User: The target is the HTH-type transcriptional regulator SarZ, and the binder is a 70-residue minibinder.
Target sequence: MAVERPTEAAGPRLADFMCFAIYSANLAYGKAYKPILDELGVTYTQYIAIVALWENDHQTVRGLGENLFLESNTLTPILKKLEAQGYVRRRRDPSDERQVIVSLTDAGRALREKALPMNLVAATGLPSDEFDKLQKAVVTLRDNLRDHAQTHSR
Starting design: SLEFHKEAFREQLAEFLDLLAMFDVPDEDDQGPRAEERRAEREREKRAFIRDMRDFERFNRPLLAILAAQ

Backbone model:
Amino acid sequence: MAVERPTEAAGPRLADFMCFAIYSANLAYGKAYKPILDELGVTYTQYIAIVALWENDHQTVRGLGENLFLESNTLTPILKKLEAQGYVRRRRDPSDERQVIVSLTDAGRALREKALPMNLVAATGLPSDEFDKLQKAVVTLRDNLRDHAQTHSR
Amino acid sequence: SLEFHKEAFREQLAEFLDLLAMFDVPDEDDQGPRAEERRAEREREKRAFIRDMRDFERFNRPLLAILAAQ
Repeated sequence: MAVERPTEAAGPRLADFMCFAIYSANLAYGKAYKPILDELGVTYTQYIAIVALWENDHQTVRGLGENLFLESNTLTPILKKLEAQGYVRRRRDPSDERQVIVSLTDAGRALREKALPMNLVAATGLPSDEFDKLQKAVVTLRDNLRDHAQTHSR
Repeated sequence: SLEFHKEAFREQLAEFLDLLAMFDVPDEDDQGPRAEERRAEREREKRAFIRDMRDFERFNRPLLAILAAQ
């Protein structure tokens, strides 16, 4: 790899990589979320599925996967787990039997409501305007990289 | 930082194994007149899930070795 910075060690440092910054921040979020998720009795992916259904109930598995950036092969076992725990219900769409409709139960709604005050916003140490700017920047980065991958997957 | 990475990797693999087990839980959707077709679809999903789990493991084992060498 070509090195263009003459002032320090040869080549870019790992600490300056955006991909590593995002990766390691995700690990830090996971560790910070663990006591919250343990109290709720769900994993992170289970929880965001509950949040997505709380926002818009009665979604198809396909639509839910698109909203969560998850493939159906990953989402299906998550939803079966949530159904076994009593948080969601799955049923075939009577108008299109290829589709499965997912609904939030009363227990699933109660879990979301219990979780509302258990957020990590203050733990980030960011003022609200900096938090919002960072979140928007991360979303822009995600969307641009996904668009690039779709263009170059042909 | 390496210990955080190792812990997160182990937790993600544990979650993958837990979710993999859900493919073996009987599903009422695998009953009725289209049961064979739906079981075949489920089996395809299970194989895709196993492939994704193996890809995750293949990606992260070399990354752990690189981070350990830092």
The structures and binding effects discussed here are all computational predictions, not measurements.
First edit, on the starting design: E45I. Is it predicted to be a gain-of-affinity substitution?

Model: No, it is predicted to reduce affinity, and by a large margin. Glu45 sits on the binder's second helix, where it hydrogen-bonds to the target's Ser72 and Thr76 and rests against Asn73. With Ile45, the model no longer places the side chain reliably. A likely reason is polarity: Ile cannot hydrogen-bond through its side chain, and these target neighbors are polar. The starting design remains the running best.

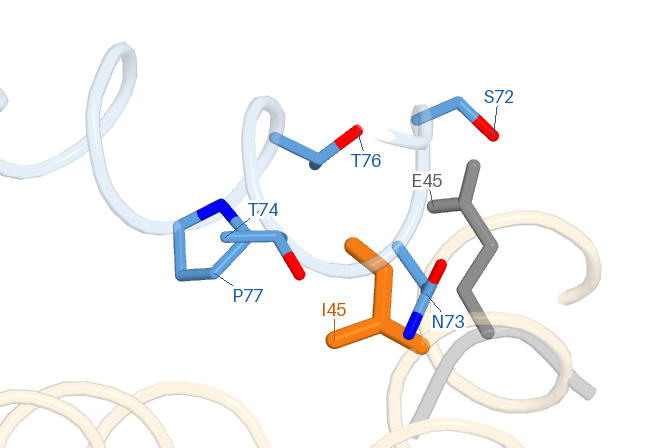
E45I, with the old side chain in gray, the new one in orange and the target's Ser72, Asn73, Thr74, Thr76 and Pro77 in blue; the variant is laid onto the earlier design's pose. Each close-up shows one of several predicted models, with close polar atoms joined by dashes; some don't hold up in repeat predictions, and the text doesn't count them.

User: Next, a double swap on the same helix, A48G/D52E. What's the predicted binding verdict?

Model: Indifferent: no real change is predicted. Ala48 sits against the target's Asn73, and Asp52 hydrogen-bonds to that same residue. Gly48 keeps only a slight touch on Asn73, while Glu52 lightly meets Asn73 and Thr74. Glu45 also loses its hydrogen bond to Ser72. These contacts look weaker, yet the prediction hardly moves, and they don't explain why. The starting design stays the running best.

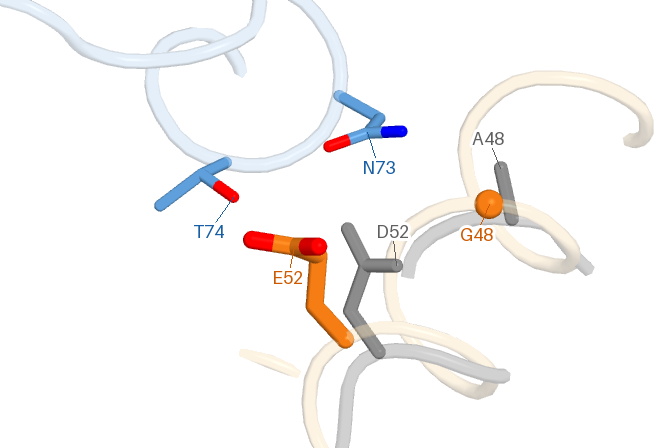
A48G and D52E beside the target's Asn73 and Thr74.

User: R38Y, also on the second helix. Is this variant predicted to be the better binder?

Model: Yes, it is predicted better. Arg38 has a mixed position: it forms a salt bridge with the target's Glu97 but lies close to Arg92, which carries the same charge. Tyr38 still packs against Arg92 and hydrogen-bonds to the backbone of Glu97. Nearby, the binder's Glu41 gains a salt bridge with Arg92. Removing a positive charge from beside Arg92 probably helps, since an aromatic ring can lie against Arg without repelling it. R38Y is carried forward as the new running best.

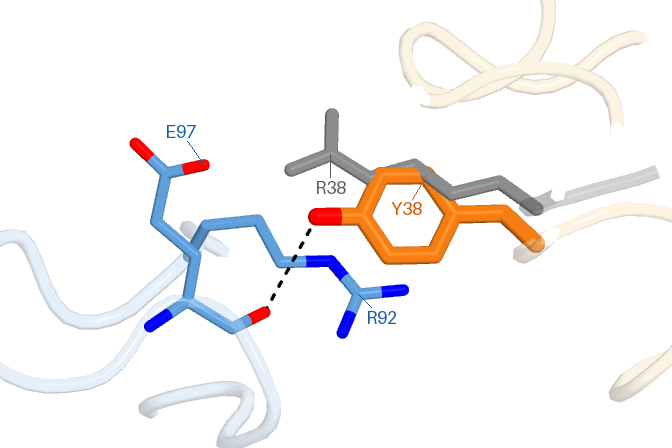
R38Y beside the target's Arg92 and Glu97.

User: With Tyr38 in place, try E41Y. True or false: it is predicted to make the binder a weaker binder of the target.

Model: False; its predicted binding barely shifts. Glu41 has the salt bridge with the target's Arg92 that appeared alongside Tyr38. Tyr41 gives that up and hydrogen-bonds to Ser72 instead. One polar contact may roughly make up for the other. The running best is unchanged.

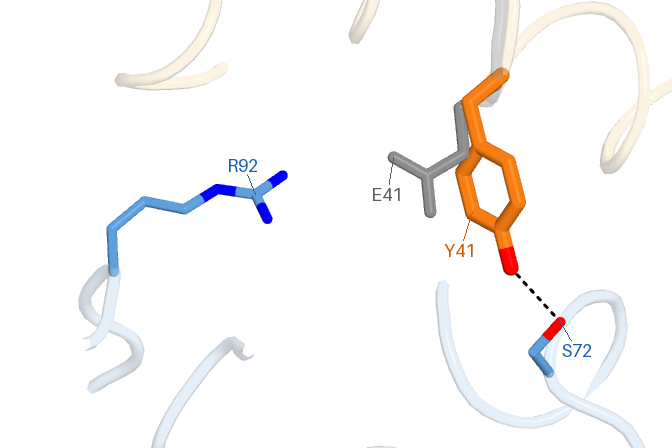
E41Y beside the target's Ser72 and Arg92.

User: Quick q about the first helix: is F23V predicted to make the binder bind the target better?

Model: No, it is predicted to bind much worse. Phe23 packs against the target's Pro77, and Val23 still reaches it. Around it, though, Met22 loses a backbone hydrogen bond to Lys80, and Phe49 loses its packing on Thr74. Val is smaller and not aromatic, so it probably fills this spot less well and leaves its surroundings less settled. The running best keeps Phe23.

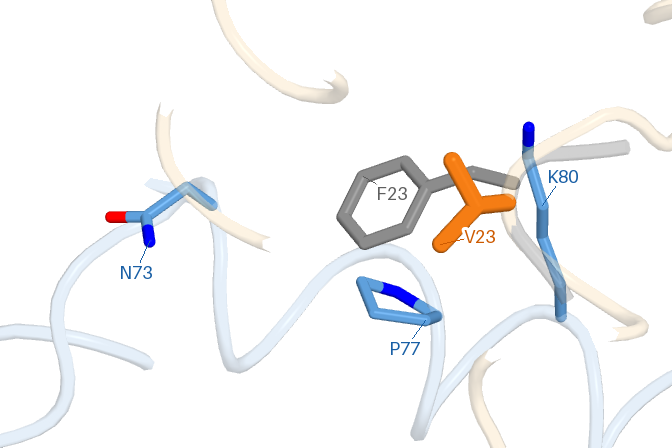
F23V beside the target's Asn73, Pro77 and Lys80.

User: Now the loop between the helices, with D27F. Is that predicted to be a gain-of-affinity substitution?

Model: No, affinity is predicted to be unchanged. Asp27 forms salt bridges with the target's Lys80 and Arg90. Phe27 replaces them with packing against Thr76, Lys80 and Arg90. The neighboring backbone hydrogen bonds to Lys80 shift as well: Met22 and Val25 lose theirs, while Pro26 gains one. Aromatic packing probably offsets the lost charge pairing. The swap is not carried forward.

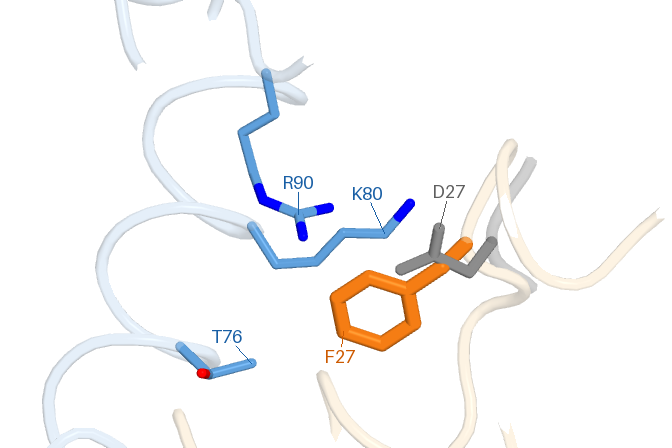
D27F beside the target's Thr76, Lys80 and Arg90.

User: And a gentler change at that position, D27E? What's the predicted binding verdict?

Model: Indifferent: no real change is predicted. Glu27 keeps both salt bridges, to the target's Lys80 and Arg90, and adds some packing on Lys80. The negative charge is preserved, which fits the flat result. Asp27 stays in the running best.

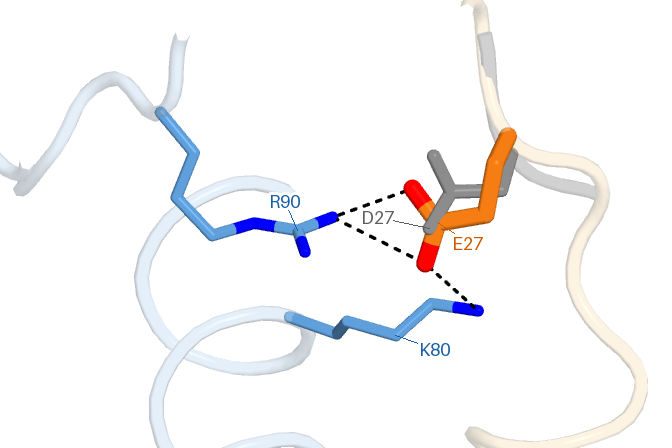
D27E beside the target's Lys80 and Arg90.

User: Back on the first helix, L19F. Is this variant predicted to be the better binder?

Model: No, it is predicted to be comparable. Leu19 packs against the target's Pro77 and Ile78. Phe19 keeps both and spreads onto Thr43, Gln46 and Lys81. The larger ring touches more, but the extra contact brings no predicted gain; Leu may already cover the greasy part of this surface well enough. Leu19 stays.

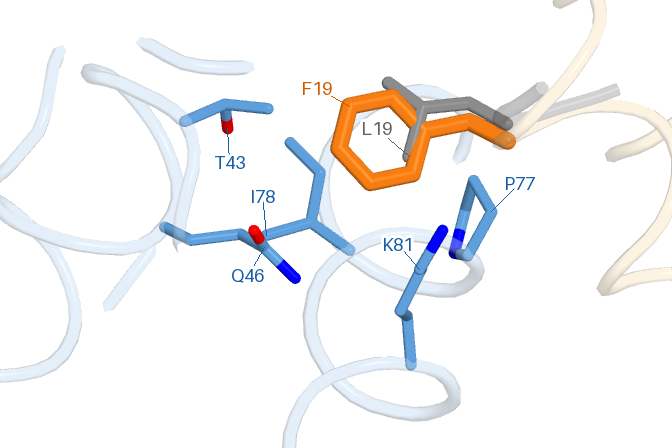
L19F beside the target's Thr43, Gln46, Pro77, Ile78 and Lys81.

User: A pair spanning both helices: E15H/R42Y. True or false: it is predicted to make the binder a weaker binder.

Model: True, it is predicted to become much weaker. Glu15, on the first helix, hydrogen-bonds to the target's Thr43 and Thr45. Arg42, on the second, lies near Lys80, a residue of like charge. Neither new side chain is placed reliably. Losing Glu15's hydrogen bonds could contribute, but the two swaps came together, so the drop can't be assigned to either. The running best stands.

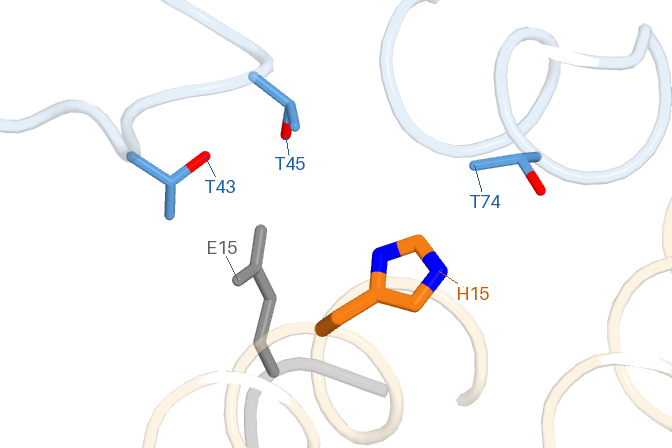
E15H beside the target's Thr43, Thr45 and Thr74, with the variant laid onto the earlier design's pose.

User: Quick q: is Y38R/D52E, which puts Arg back at position 38, predicted to make the binder bind better?

Model: No, it is predicted to bind worse. Arg38 regains its salt bridge with the target's Glu97, but it again sits close to the like-charged Arg92. Glu52 still hydrogen-bonds to Asn73 and adds Thr74. The Arg38 side of the pair is the likelier cause, because the same exchange made alone in the other direction was predicted to help. Tyr38 and Asp52 both stay.

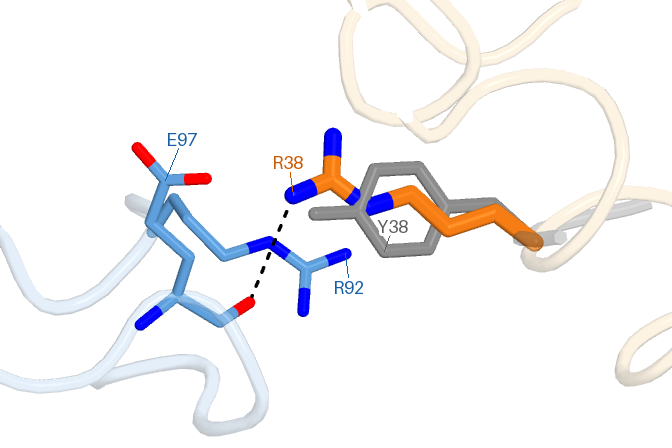
Y38R beside the target's Arg92 and Glu97.

User: E11D, on the first helix. Is it predicted to be a gain-of-affinity substitution?

Model: No, affinity is predicted to be unchanged. Glu11 makes only marginal contact with the target's Lys34, and so does Asp11. The charge is the same and the contact is slight either way, so little seems to be at stake. Glu11 stays in the running best.

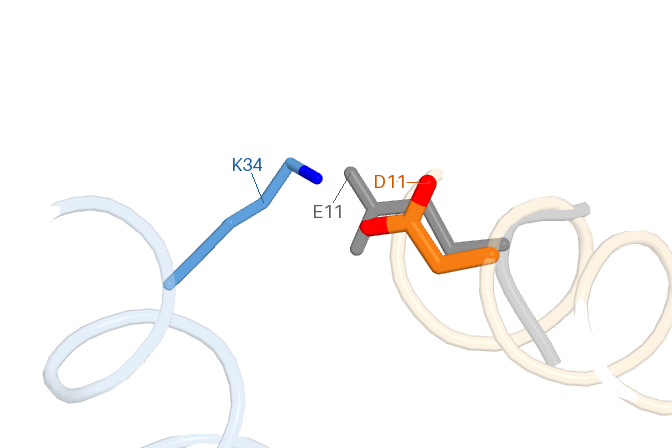
E11D beside the target's Lys34.

User: A8S, one turn earlier on that helix. What's the predicted binding verdict?

Model: Indifferent: no real change is predicted. Ala8 packs on the target's Leu27, and Ser8 only grazes it. Ser is more polar and suits a greasy neighbor less, but both side chains are small, so the loss is probably minor. Ala8 stays.

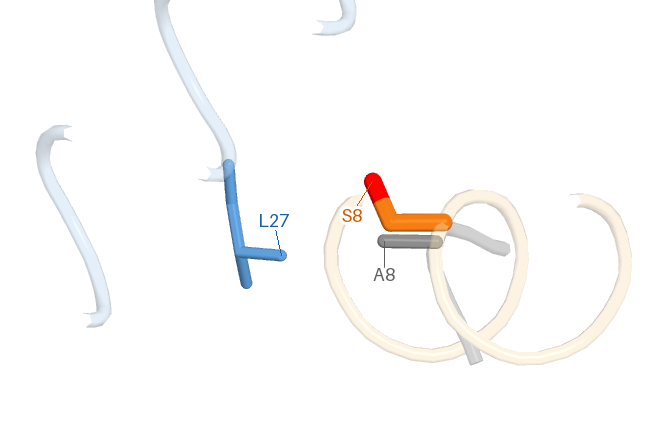
A8S beside the target's Leu27.

User: Now F9Y/D27F, pairing a first-helix swap with the loop swap seen before. Is this variant predicted to be the better binder?

Model: Yes, it is predicted better. Position 9 has no steady contact with the target, as Phe or as Tyr. Phe27 again trades salt bridges for packing on the target's Thr76, Lys80 and Arg90. Nearby, Val25 now packs on Lys80, Pro26 gains a backbone hydrogen bond to it, and Asp29 gains a salt bridge with Arg90. On the other side of the ledger, Met22 and Val25 lose backbone hydrogen bonds to Lys80, and Arg34 loses its salt bridge with Glu97. D27F alone was predicted neutral on this same background and F9Y was not tried alone, so the credit belongs to the pair. Both swaps join R38Y in the new running best.

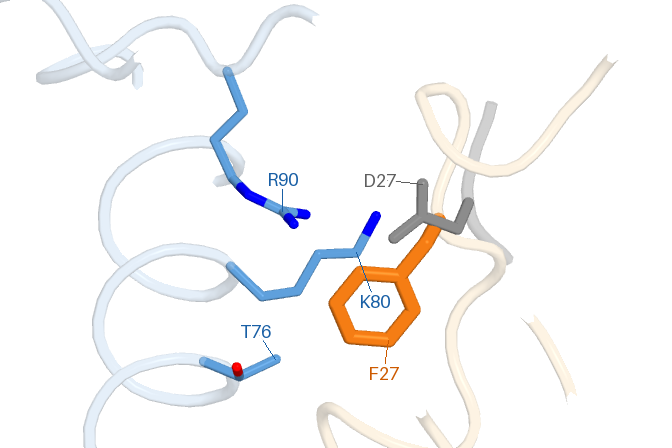
D27F beside the target's Thr76, Lys80 and Arg90.

User: On that design, A48G by itself. True or false: it is predicted to make the binder a weaker binder.

Model: False; its predicted binding barely shifts. Ala48 packs on the target's Asn73. Gly48 has no side chain to do so, but its backbone hydrogen-bonds to Asn73 instead. That exchange may explain the level result. Ala48 stays.

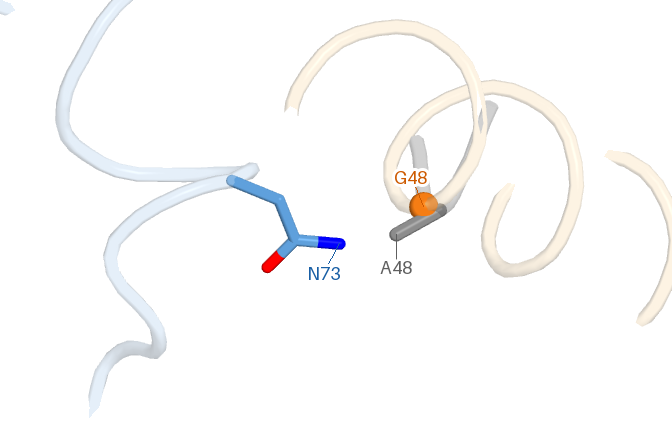
A48G beside the target's Asn73.

User: Quick q: is R42H predicted to make the binder bind the target better?

Model: No, it is predicted to bind much worse. Arg42 packs on the target's Thr76 even though Arg90 and Arg92, both of like charge, are close. His42 has only a faint contact with Lys80. The loop shifts too: Phe27 loses Thr76, Val25 loses its packing on Lys80 but gains a backbone hydrogen bond to it, and Pro26 loses its own. The shorter His probably can't replace Arg's reach to Thr76, though the contacts don't fully account for so large a drop. Arg42 stays.

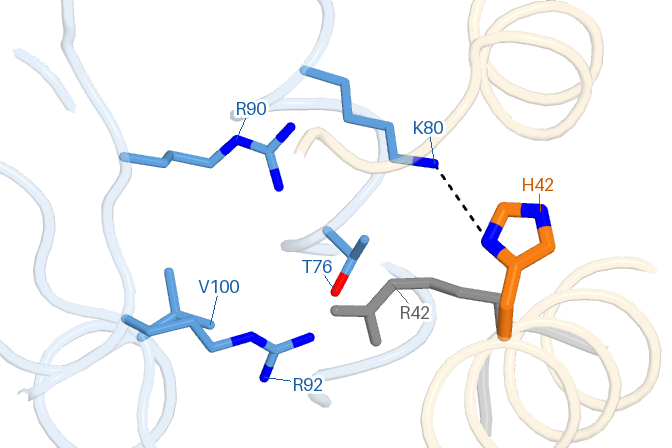
R42H beside the target's Thr76, Lys80, Arg90, Arg92 and Val100.

User: Near the start of the first helix, F4L. Is it predicted to be a gain-of-affinity substitution?

Model: No, affinity is predicted to be unchanged. Phe4 packs against the target's Leu27, Ala28 and Lys31. Leu4 keeps Leu27 and Lys31 but not Ala28. Nearby, His5 gains a hydrogen bond to Tyr23, while Ala8 loses its packing on Leu27. Leu is still hydrophobic, which probably preserves most of what matters here. Phe4 stays.

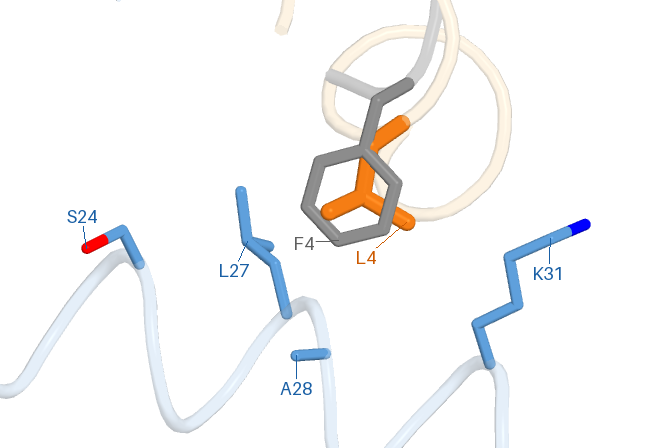
F4L beside the target's Ser24, Leu27, Ala28 and Lys31.

User: D30A/D52R, one swap in the loop and one on the second helix. What's the predicted binding verdict?

Model: Unfavorable: much weaker binding is predicted. Asp30 forms a salt bridge with the target's Arg92, and Asp52 hydrogen-bonds to Asn73. Neither replacement is placed reliably. Ala30 cannot pair with Arg92, and Arg52 turns a negative charge positive; either change could hurt, and the pair doesn't show which one does. Both Asp residues stay.

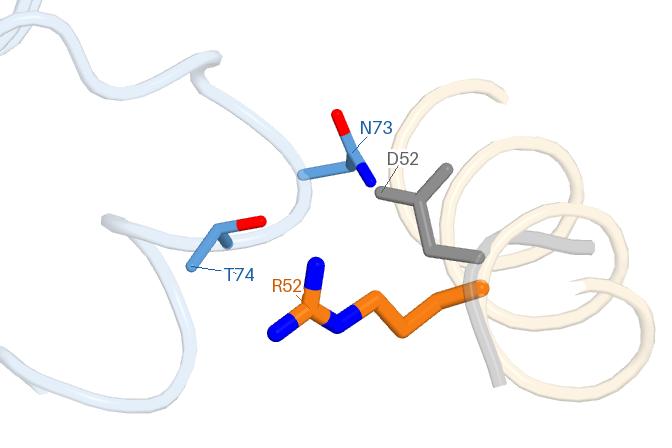
D52R beside the target's Asn73 and Thr74, with the variant laid onto the earlier design's pose.

User: P62A, on the second helix. Is this variant predicted to be the better binder?

Model: Yes, it is predicted better. Neither Pro62 nor Ala62 has a steady contact with the target, and His5 even loses its packing on Tyr23, so the contacts don't explain the gain. One possibility is the binder's own fold: Pro generally fits poorly within a helix, and Ala fits well. P62A is carried forward.

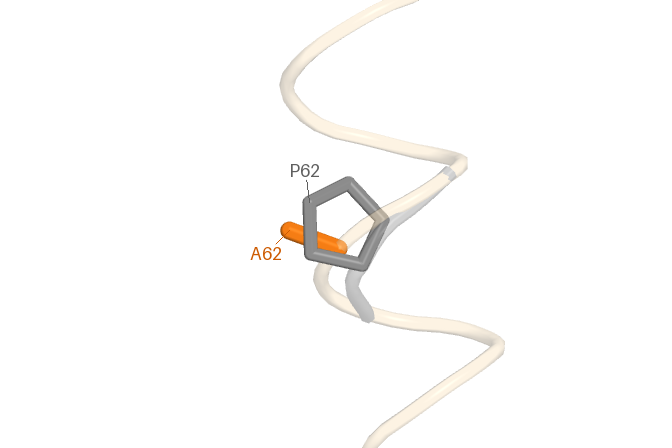
P62A on the binder, with no target residue close enough to be drawn.

User: So which design ends up as the overall best, and how does it compare with the start?

Model: The overall best is the P62A variant, which combines R38Y, F9Y, D27F and P62A. It is predicted to bind far better than the starting design.
Final design: SLEFHKEAYREQLAEFLDLLAMFDVPFEDDQGPRAEEYRAEREREKRAFIRDMRDFERFNRALLAILAAQ

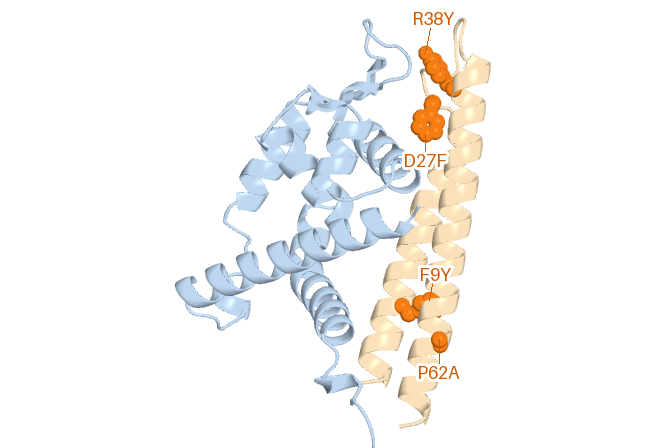
The whole final complex, with the target in pale blue, the binder in pale orange and the side chains that differ from the start as orange spheres.

User: What does this target want from a binder, then?

Model: The predictions favor a first helix that offers hydrophobic side chains. Phe23 against the target's Pro77 is the most sensitive of those tried, and shrinking it to Val is costly. Positions 4 and 19 accept either Phe or Leu, and position 8 tolerates Ala or Ser.

On the second helix, they favor keeping Glu45 for the polar group of Ser72, Asn73 and Thr76, and avoiding a greasy Ile there. Position 48 can be Ala or Gly. Position 52 seems to accept Asp or Glu; Arg there is suspect, though it was only tried along with the loss of Asp30.

Around the target's positive Lys80, Arg90 and Arg92, acidic or aromatic side chains do well. Tyr is favored over Arg at position 38, while position 27 tolerates Asp, Glu or Phe. Positive charge is not always a fault, however: Arg42 is best kept, since His is much worse there and Tyr failed in a pair with E15H. That pair also leaves Glu15's importance likely but unproven.

Finally, residues away from the interface deserve attention. P62A is predicted to help without touching the target, and F9Y may do so too, though it was only tried with D27F.